Mutating a nanobody against a bL12 C-terminal domain-containing protein

A tryptophan on one of the target's strands is the landmark of this site, which extends across neighbouring strands and onto a helix. The target is a large ribosomal subunit protein bL12 C-terminal domain-containing protein from Streptomycetaceae, and the binder is a nanobody (VHH) of 118 residues. Every structure and binding outcome here is computed rather than measured.

Target sequence: MPEQFLLICDEIPQDIVLLDVGPRPLEVAKALRALVGVGLWRAKQIVTQMPPVRLAEGVGDDVTATWVGPLCDAGAVIELRTRWRYRPGQGPLPVG

Starting nanobody: QVQLVQSGGGLVQAGGSLRLSCAASVRISSLYNMGWYRQAPGKQRELVADIGLSGYTAYADSGKGRFTISRDNAKNTVYLQMNRLKPEDTAVYYCHAYAYSGRFERAWGQGTQVTVSS

Here is the predicted structure of the unmutated complex.
């Protein structure tokens, strides 16, 4: 039997990048507060940064699914950037 | 449900070129990431290249300098241009995307065989 390779789907880490806050920055800040567990003041500081803003690094599909919906429903424009797990000439990368 | 339809594979001599296409059933401007993976027999499926909404691109070292990913929003299509092909590039190539349409999903194309003969 061929070996199961579901690890590709489960082990391809993503960076979640905010490209544009959209027309409802307070709603985006509220979503970030819930997702990150920070206070609303800090969430508002994040949404006022000049895009692109990396919101999460090296997260799996479960975390990505939890984040993308609420942020996009709040009006944010999100981009996912695949974080490569290994690079030639280096040991295991610090991102997971 | 997002569907990805691939075309453009086949048999080519080493040193040759192929262009793979992946057409989406939704506007590709609404996909958070699109990319290409490949899987050779007995090997793990590996990421070859991806492209984001902003035009951000990244490439595996194995194809860097030879492969170019691009998108054409008007045709709802993402391309992988593969130049200077080597026998080591022989694999089934899969188009891939992340989407949200009320639920987050990862979509895969049907796969296309690329065979590079020496």
């Amino acid at each position: 039997m061929p070996e199961q390779f579901l690890l590709i789907c489960d082990e391809i880490p993503q960076d979640i990048v905010l490209l544009d806050v959209g027309p409802r920055p307070l709603e985006v800040a509220k979503a970030l507060r819930a997702l990150v567990g920070v206070g609303l003041w800090r969430a508002k500081q994040i949404v006022t940064q000049m895009p692109p803003v990396r919101l999460a690094e090296g997260v799996g599909d479960d975390v990505t699914a939890t984040w993308v919906g609420p942020l996009c429903d709040a009006g944010a424009v999100i981009e996912l950037r695949t974080r490569w797990r290994y690079r030639p000439g280096q040991g295991p990368l610090p991102v997971g | 449900q997002v569907q990805l339809v691939q075309s453009g594979g086949g048999l080519v001599q080493a040193g040759g070129s192929l262009r793979l296409s992946c057409a989406a059933s939704v506007r590709i401007s609404s996909l958070y990431n699109m990319g290409w993976y490949r899987q050779a027999p007995g090997k793990q499926r590996e990421l070859v290249a991806d492209i984001g909404l902003s035009g951000y691109t990244a490439y595996a070292d194995s194809g860097k300098g030879r492969f170019t990913i691009s998108r054409d929003n008007a045709k709802n299509t993402v391309y992988l241009q593969m130049n200077r092909l080597k026998p080591e590039d022989t694999a089934v190539y899969y188009c891939h995307a992340y989407a949200y349409s009320g639920r987050f999903e990862r979509a895969w194309g049907q796969g296309t065989q690329v065979t590079v003969s020496s």

Numbering runs sequentially along each chain and follows no antibody scheme. Target residues are always labelled as such, and all others belong to the nanobody. Each design is made from, and compared with, the parent sequence, meaning the best one so far.

1. After N33->W + Y56->W + A58->L, the predicted affinity for the target is far lower. In the parent, N33 in CDR1 hydrogen-bonds to the backbone of target L80, while Y56 and A58 in CDR2 rest against target R81 and W84. The variant has no reliable modelled pose. Three larger side chains may crowd the strand, but their effects cannot be separated.

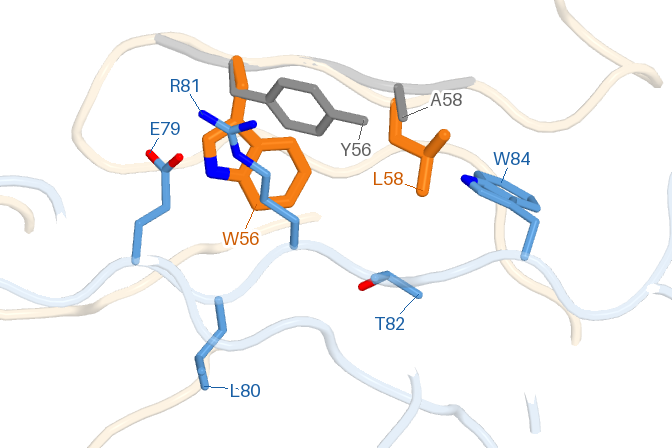
Y56->W and A58->L overlaid on the parent's pose near target R81, T82 and W84, with old side chains gray, new ones orange and target residues blue. Only one of the repeated predictions is pictured each time, with dashes for its possible hydrogen bonds; the text counts only contacts that most of the models share.

2. The R106->E variant, set against the parent sequence, is predicted to be a much weaker binder. R106 in CDR3 forms a salt bridge with target D61 and a hydrogen bond to the backbone of target C9. With glutamate, no dependable pose emerges, plausibly because an attraction to the aspartate becomes a repulsion.

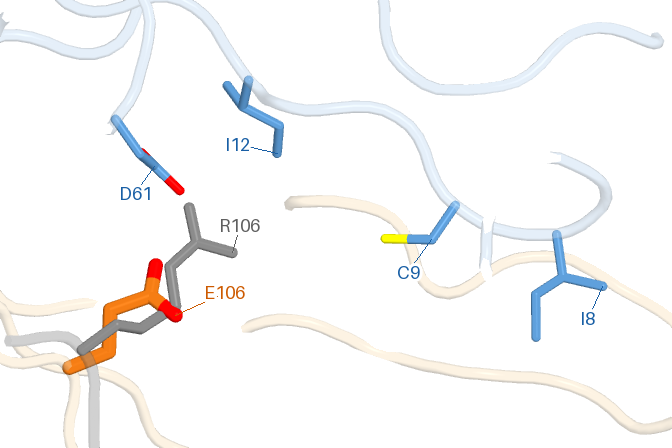
R106->E with target I8, C9, I12 and D61.

3. Y32->K is expected to leave the nanobody binding more tightly. The CDR1 tyrosine lies against target V68, C72, I78 and L80, whereas lysine keeps only the packing and backbone hydrogen bond with target L80. Elsewhere, Y100 gains contact with target C72, and Y98 and R106 with target D61. Removing the ring may let CDR3 settle more closely. Y32->K is carried forward.

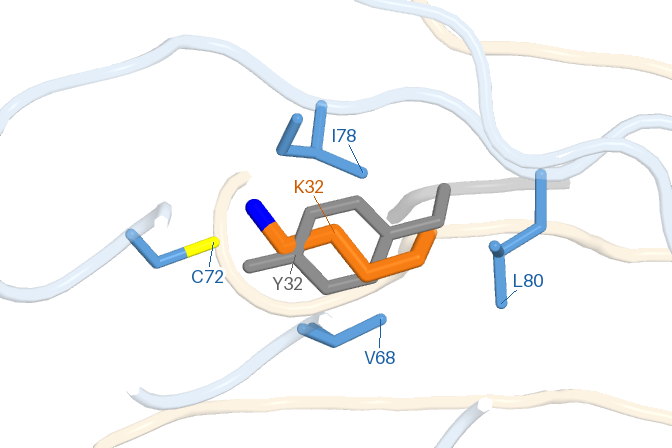
Y32->K with target V68, C72, I78 and L80.

4. In the K32->Y + Y56->F + Y100->D variant, predicted recognition of the target is far poorer than in the parent. Y32 regains its packing but lacks the backbone bond to target L80, and F56 still meets target R81. Y100 in CDR3 covers target V68, G69, C72 and D73 and hydrogen-bonds to the last of these, while aspartate makes no lasting contact. The pose moves. Losing that helix contact is a plausible cause, though this design does not isolate it.

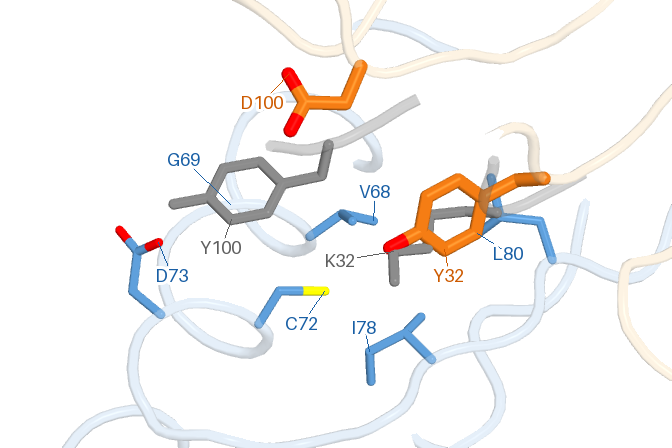
K32->Y and Y100->D with target V68, G69, C72, D73, I78 and L80.

5. After Y98->K, the computed affinity is about the same. This CDR3 tyrosine packs against target Q14, D61 and L80 and hydrogen-bonds to target D61 and the backbone of target I12. Lysine keeps the packing on target Q14 and L80, hydrogen-bonds to the glutamine and forms a salt bridge with target D61. The pose shifts and D50 loses its packing and backbone bond with target T82, so gains and losses may cancel. The parent is retained.

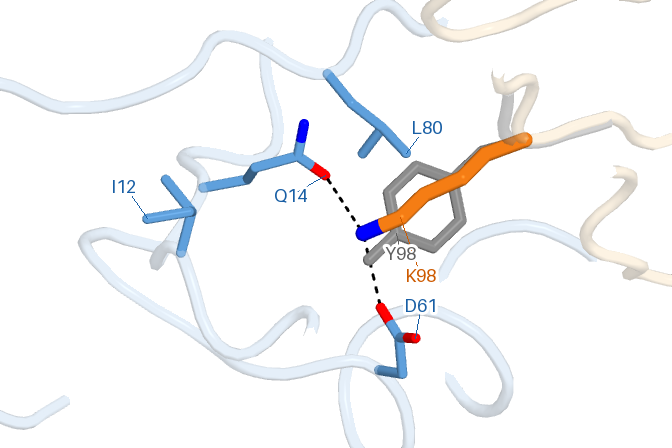
Y98->K with target I12, Q14, D61 and L80.

6. Set against the parent, the G52->Y variant is a much weaker binder in the model. G52 in CDR2 only grazes target E79. Tyrosine packs against target E79 and R81 and bonds to the backbone of target T82, but the nanobody shifts and D50 loses its own bond to that backbone. The ring seems to make its contacts by displacing the binder.

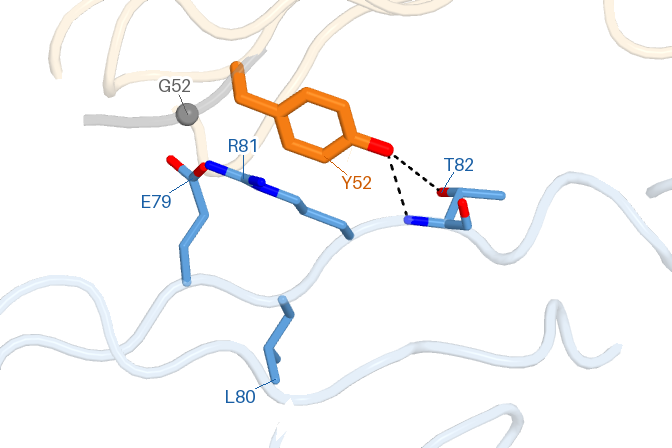
G52->Y with target E79, L80, R81 and T82.

7. With Y98->H, the nanobody is predicted to bind less tightly. Histidine still lies against target Q14 and L80 but loses the hydrogen bonds to target I12 and D61. Tyrosine and lysine both reach the target's aspartate, and histidine is probably too short to do so.

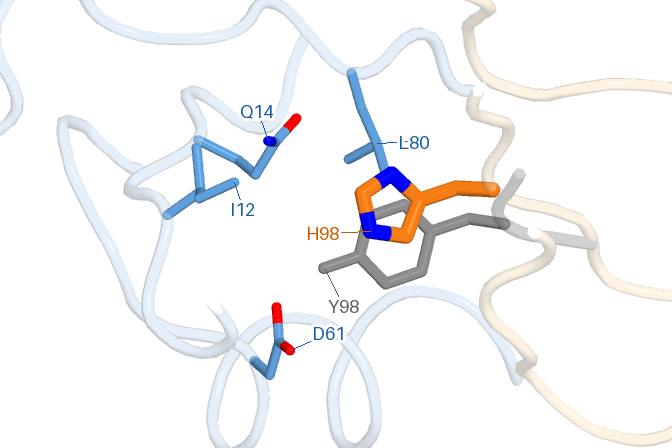
Y98->H with target I12, Q14, D61 and L80.

8. In the Y56->F variant, modelled recognition is poorer than in the parent. Either ring packs against target R81, and only a hydroxyl is removed. The pose nevertheless moves, and contacts from D50 to target T82 and from H96 to target I12 are lost. A polar tip may suit this charged neighbourhood, but the contacts of residue 56 do not explain the drop.

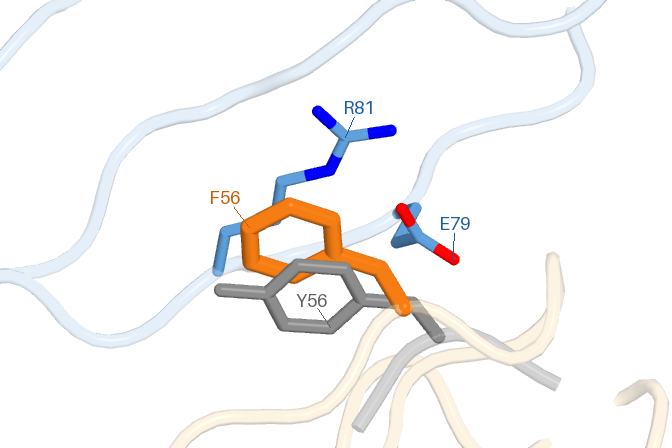
Y56->F with target E79 and R81.

9. After L53->F, the predicted affinity is essentially unchanged. This CDR2 residue hydrogen-bonds to target E79 through its own backbone, which phenylalanine does equally well. That probably explains the tolerance, even though Y98 and R106 each lose a contact. The parent keeps its leucine.

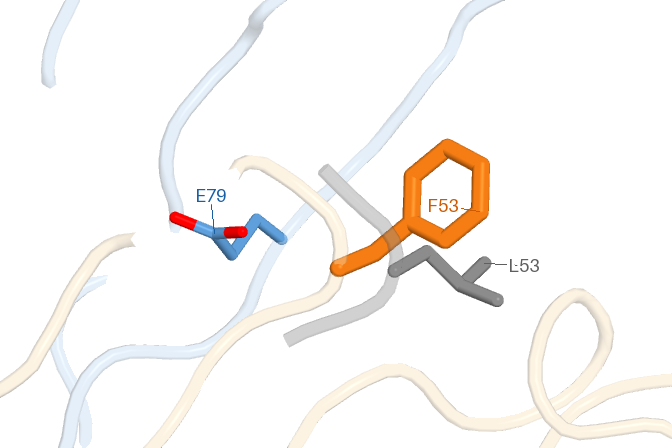
L53->F with target E79.

10. The Y100->N variant is computed to be a far weaker binder than the parent. Asparagine only brushes target V68 and C72, and the hydrogen bond to target D73 disappears as the pose shifts. A small polar group apparently cannot replace a ring lying along the helix.

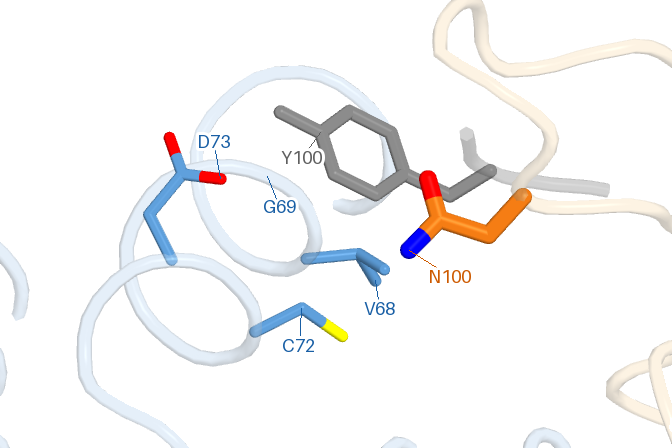
Y100->N with target V68, G69, C72 and D73.

11. Y100->L is expected to leave the nanobody binding much less tightly. Leucine makes only glancing contact with target V68 and G69 and offers nothing to target D73. The pose changes, and K32 loses its backbone bond to target L80. Hydrophobic character alone seems insufficient here.

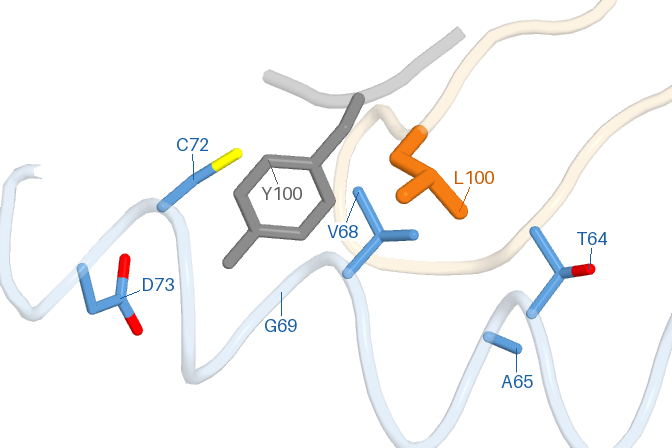
Y100->L with target V68, G69, C72 and D73.

12. In the Y100->T variant, predicted recognition is far poorer than in the parent. Threonine scarcely reaches target V68, and its hydroxyl makes no bond to target D73. Glycine at target position 69 leaves a flat stretch of helix, and tyrosine probably suits it by laying a broad ring there while holding a hydroxyl out to the aspartate.

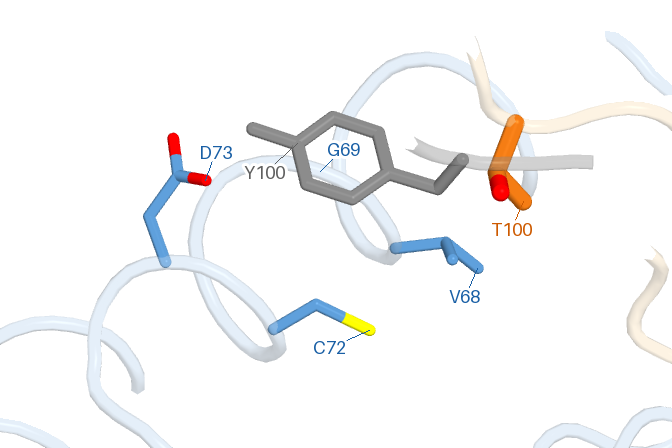
Y100->T with target V68, G69, C72 and D73.

13. After K32->H, the modelled affinity is lower. Histidine keeps the interactions with target L80, adds packing against target V68 and I78, and bonds to the backbone of the isoleucine. Meanwhile, Y98 loses its bond to target I12 and its packing on target D61. As with tyrosine, a ring at position 32 seems to gain local contacts at the expense of CDR3.

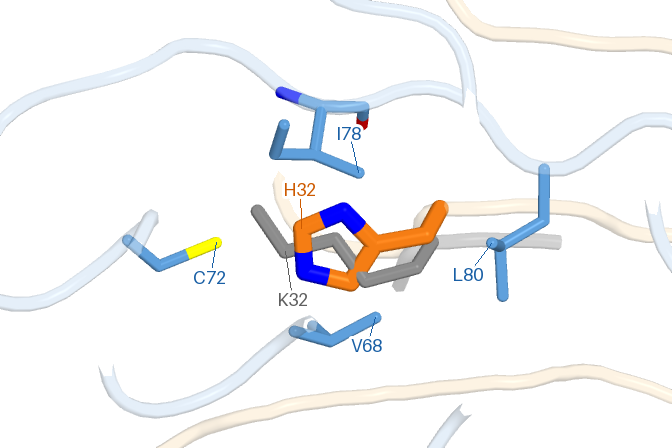
K32->H with target V68, C72, I78 and L80.

14. The A58->S variant, set against the parent, is a stronger predicted binder. Alanine has no persistent target contact in this parent, whereas serine both packs against target W84 and hydrogen-bonds to it. The pose shifts, bringing framework residues Y37 and L47 onto target C9 and L7 while D50 gives up contacts with target T82. The hydroxyl probably helps by supplying a polar partner for the tryptophan with little added bulk. A58->S is carried forward.

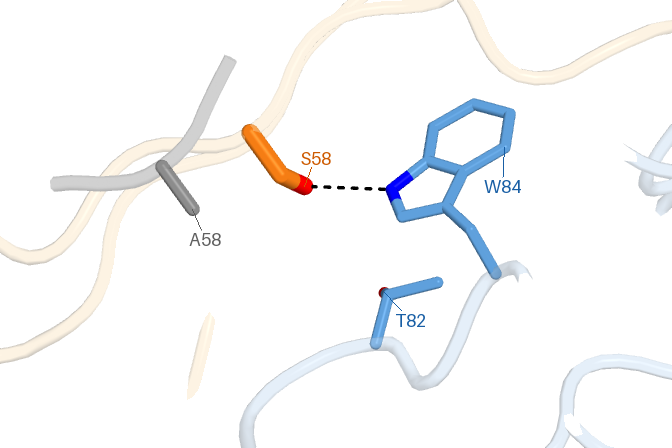
A58->S with target T82 and W84.

15. With S54->L, the nanobody is expected to bind far less tightly. S54 in CDR2 touches target L19 and hydrogen-bonds to target E79 through both backbone and side chain. Leucine keeps the packing and the backbone bond but has no hydroxyl, and the pose moves, undoing the framework contacts with target L7 and C9 in part. The glutamate probably favors a small hydrogen-bond donor beside it.

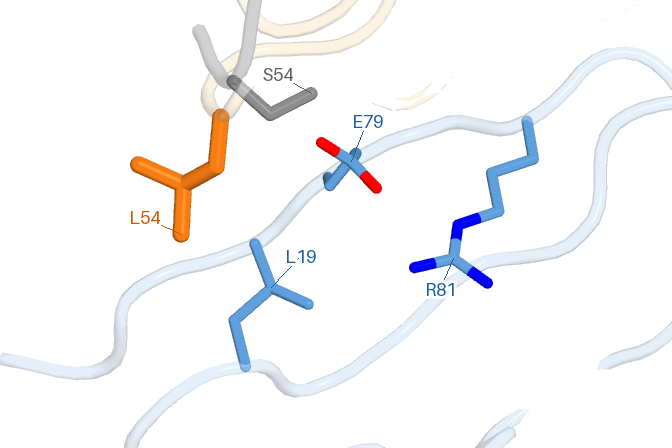
S54->L with target L19, E79 and R81.

16. In the K32->H + S58->A + F104->V variant, computed recognition is far poorer than in the parent. H32 again reaches target V68 and I78, and A58 loses hold of target W84. F104 in CDR3 spans target T64, A65, V68 and L80, of which valine touches only the alanine. Smaller coverage of the helix may add to the loss, but H32 and A58 have each fared worse already, so the share of F104->V is unknown.

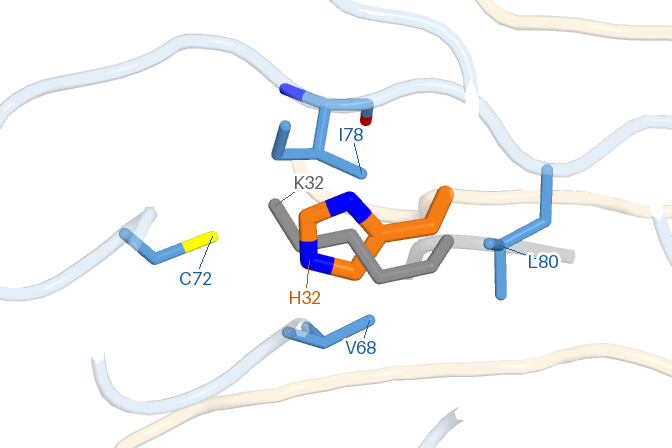
K32->H with target V68, C72, I78 and L80.

17. After Y56->E + Y98->K + R106->K, the predicted affinity is higher. E56 packs against target R81 as tyrosine does, though without a salt bridge. K98 replaces a hydrogen bond to target D61 with a salt bridge and also bonds to target Q14. K106 loses arginine's bond to the backbone of target C9 but keeps the salt bridge to target D61. Two lysines now meet that aspartate, a plausible benefit, yet Y98->K alone was neutral in an earlier parent and no single mutation can be credited. All three are carried forward.

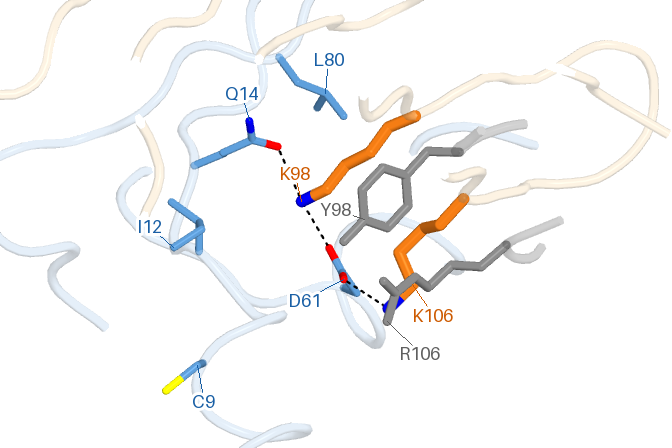
Y98->K and R106->K with target C9, I12, Q14, D61 and L80.

18. The N33->A + E56->F + K98->D variant is predicted to be a much weaker binder than the parent. No trustworthy pose is found, so only the old contacts can guide us. Alanine cannot make N33's hydrogen bonds to target Q14 and L80, phenylalanine removes the charge beside target R81, and aspartate would face the like charge of target D61. Any of these could contribute.

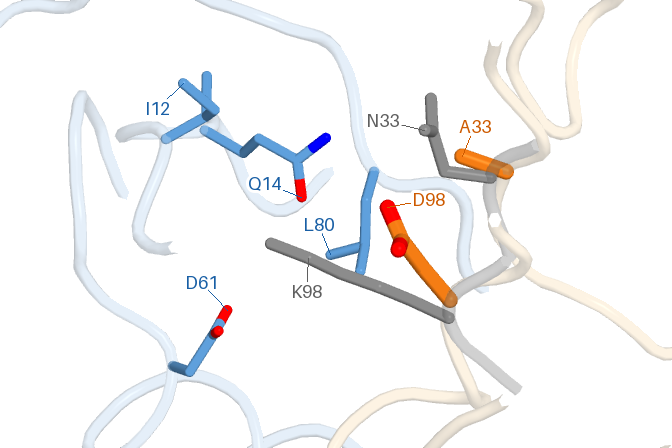
K98->D and N33->A overlaid on the parent's pose near target I12, Q14, D61 and L80.

19. G52->N is expected to leave the nanobody binding far less tightly. Glycine sits just within reach of target E79 and L80. Asparagine packs against the former and bonds to the backbone of the latter, but K32 and N33 both lose their bonds to that backbone. E56 gains a salt bridge with target R81 while also nearing the like charge of target E79. As with tyrosine, a side chain here appears to disrupt its neighbours' interactions.

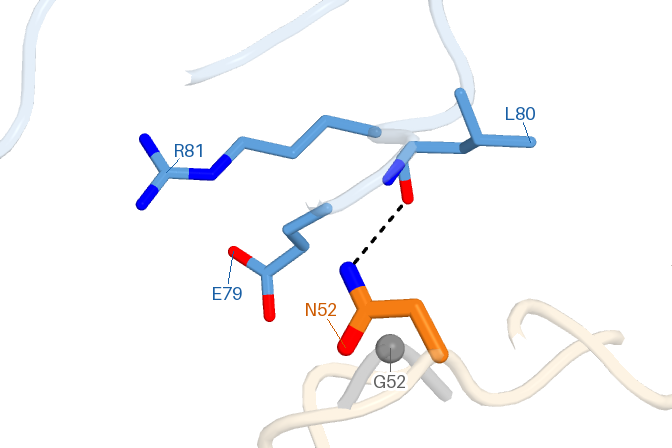
G52->N with target E79, L80 and R81.

The best design overall is design 17, which carries Y32->K + Y56->E + A58->S + Y98->K + R106->K. It is predicted to bind far better than the starting nanobody, and its interface is modelled with confidence.

Final nanobody: QVQLVQSGGGLVQAGGSLRLSCAASVRISSLKNMGWYRQAPGKQRELVADIGLSGETSYADSGKGRFTISRDNAKNTVYLQMNRLKPEDTAVYYCHAKAYSGRFEKAWGQGTQVTVSS

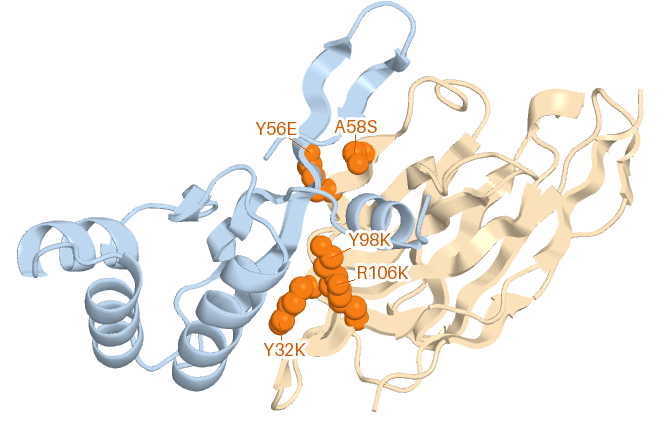
The whole final complex, with the target pale blue, the nanobody pale orange and the side chains that differ from the start as orange spheres.

Along the target strand from E79 to W84, the predictions favor close polar contact. K32 and N33 bond to the backbone of target L80, L53 and S54 to target E79, and D50 and S58 to target T82 and W84 respectively. Lysine is preferred to either ring tested at 32, glycine at 52, and serine at both 54 and 58. Position 53 accepts leucine or phenylalanine, and position 56 appears to prefer a polar side chain.

On the helical side, the predictions favor tyrosine at 100, covering target V68 to D73, with F104 retained beside it against target T64 and A65. Target D61 is best met by long side chains that can donate hydrogen bonds, with lysines at 98 and 106 in the best design. The changes to avoid are acids facing that aspartate, smaller residues at 100, leucine at 54 and added bulk at 52, where new contacts come at the cost of existing ones.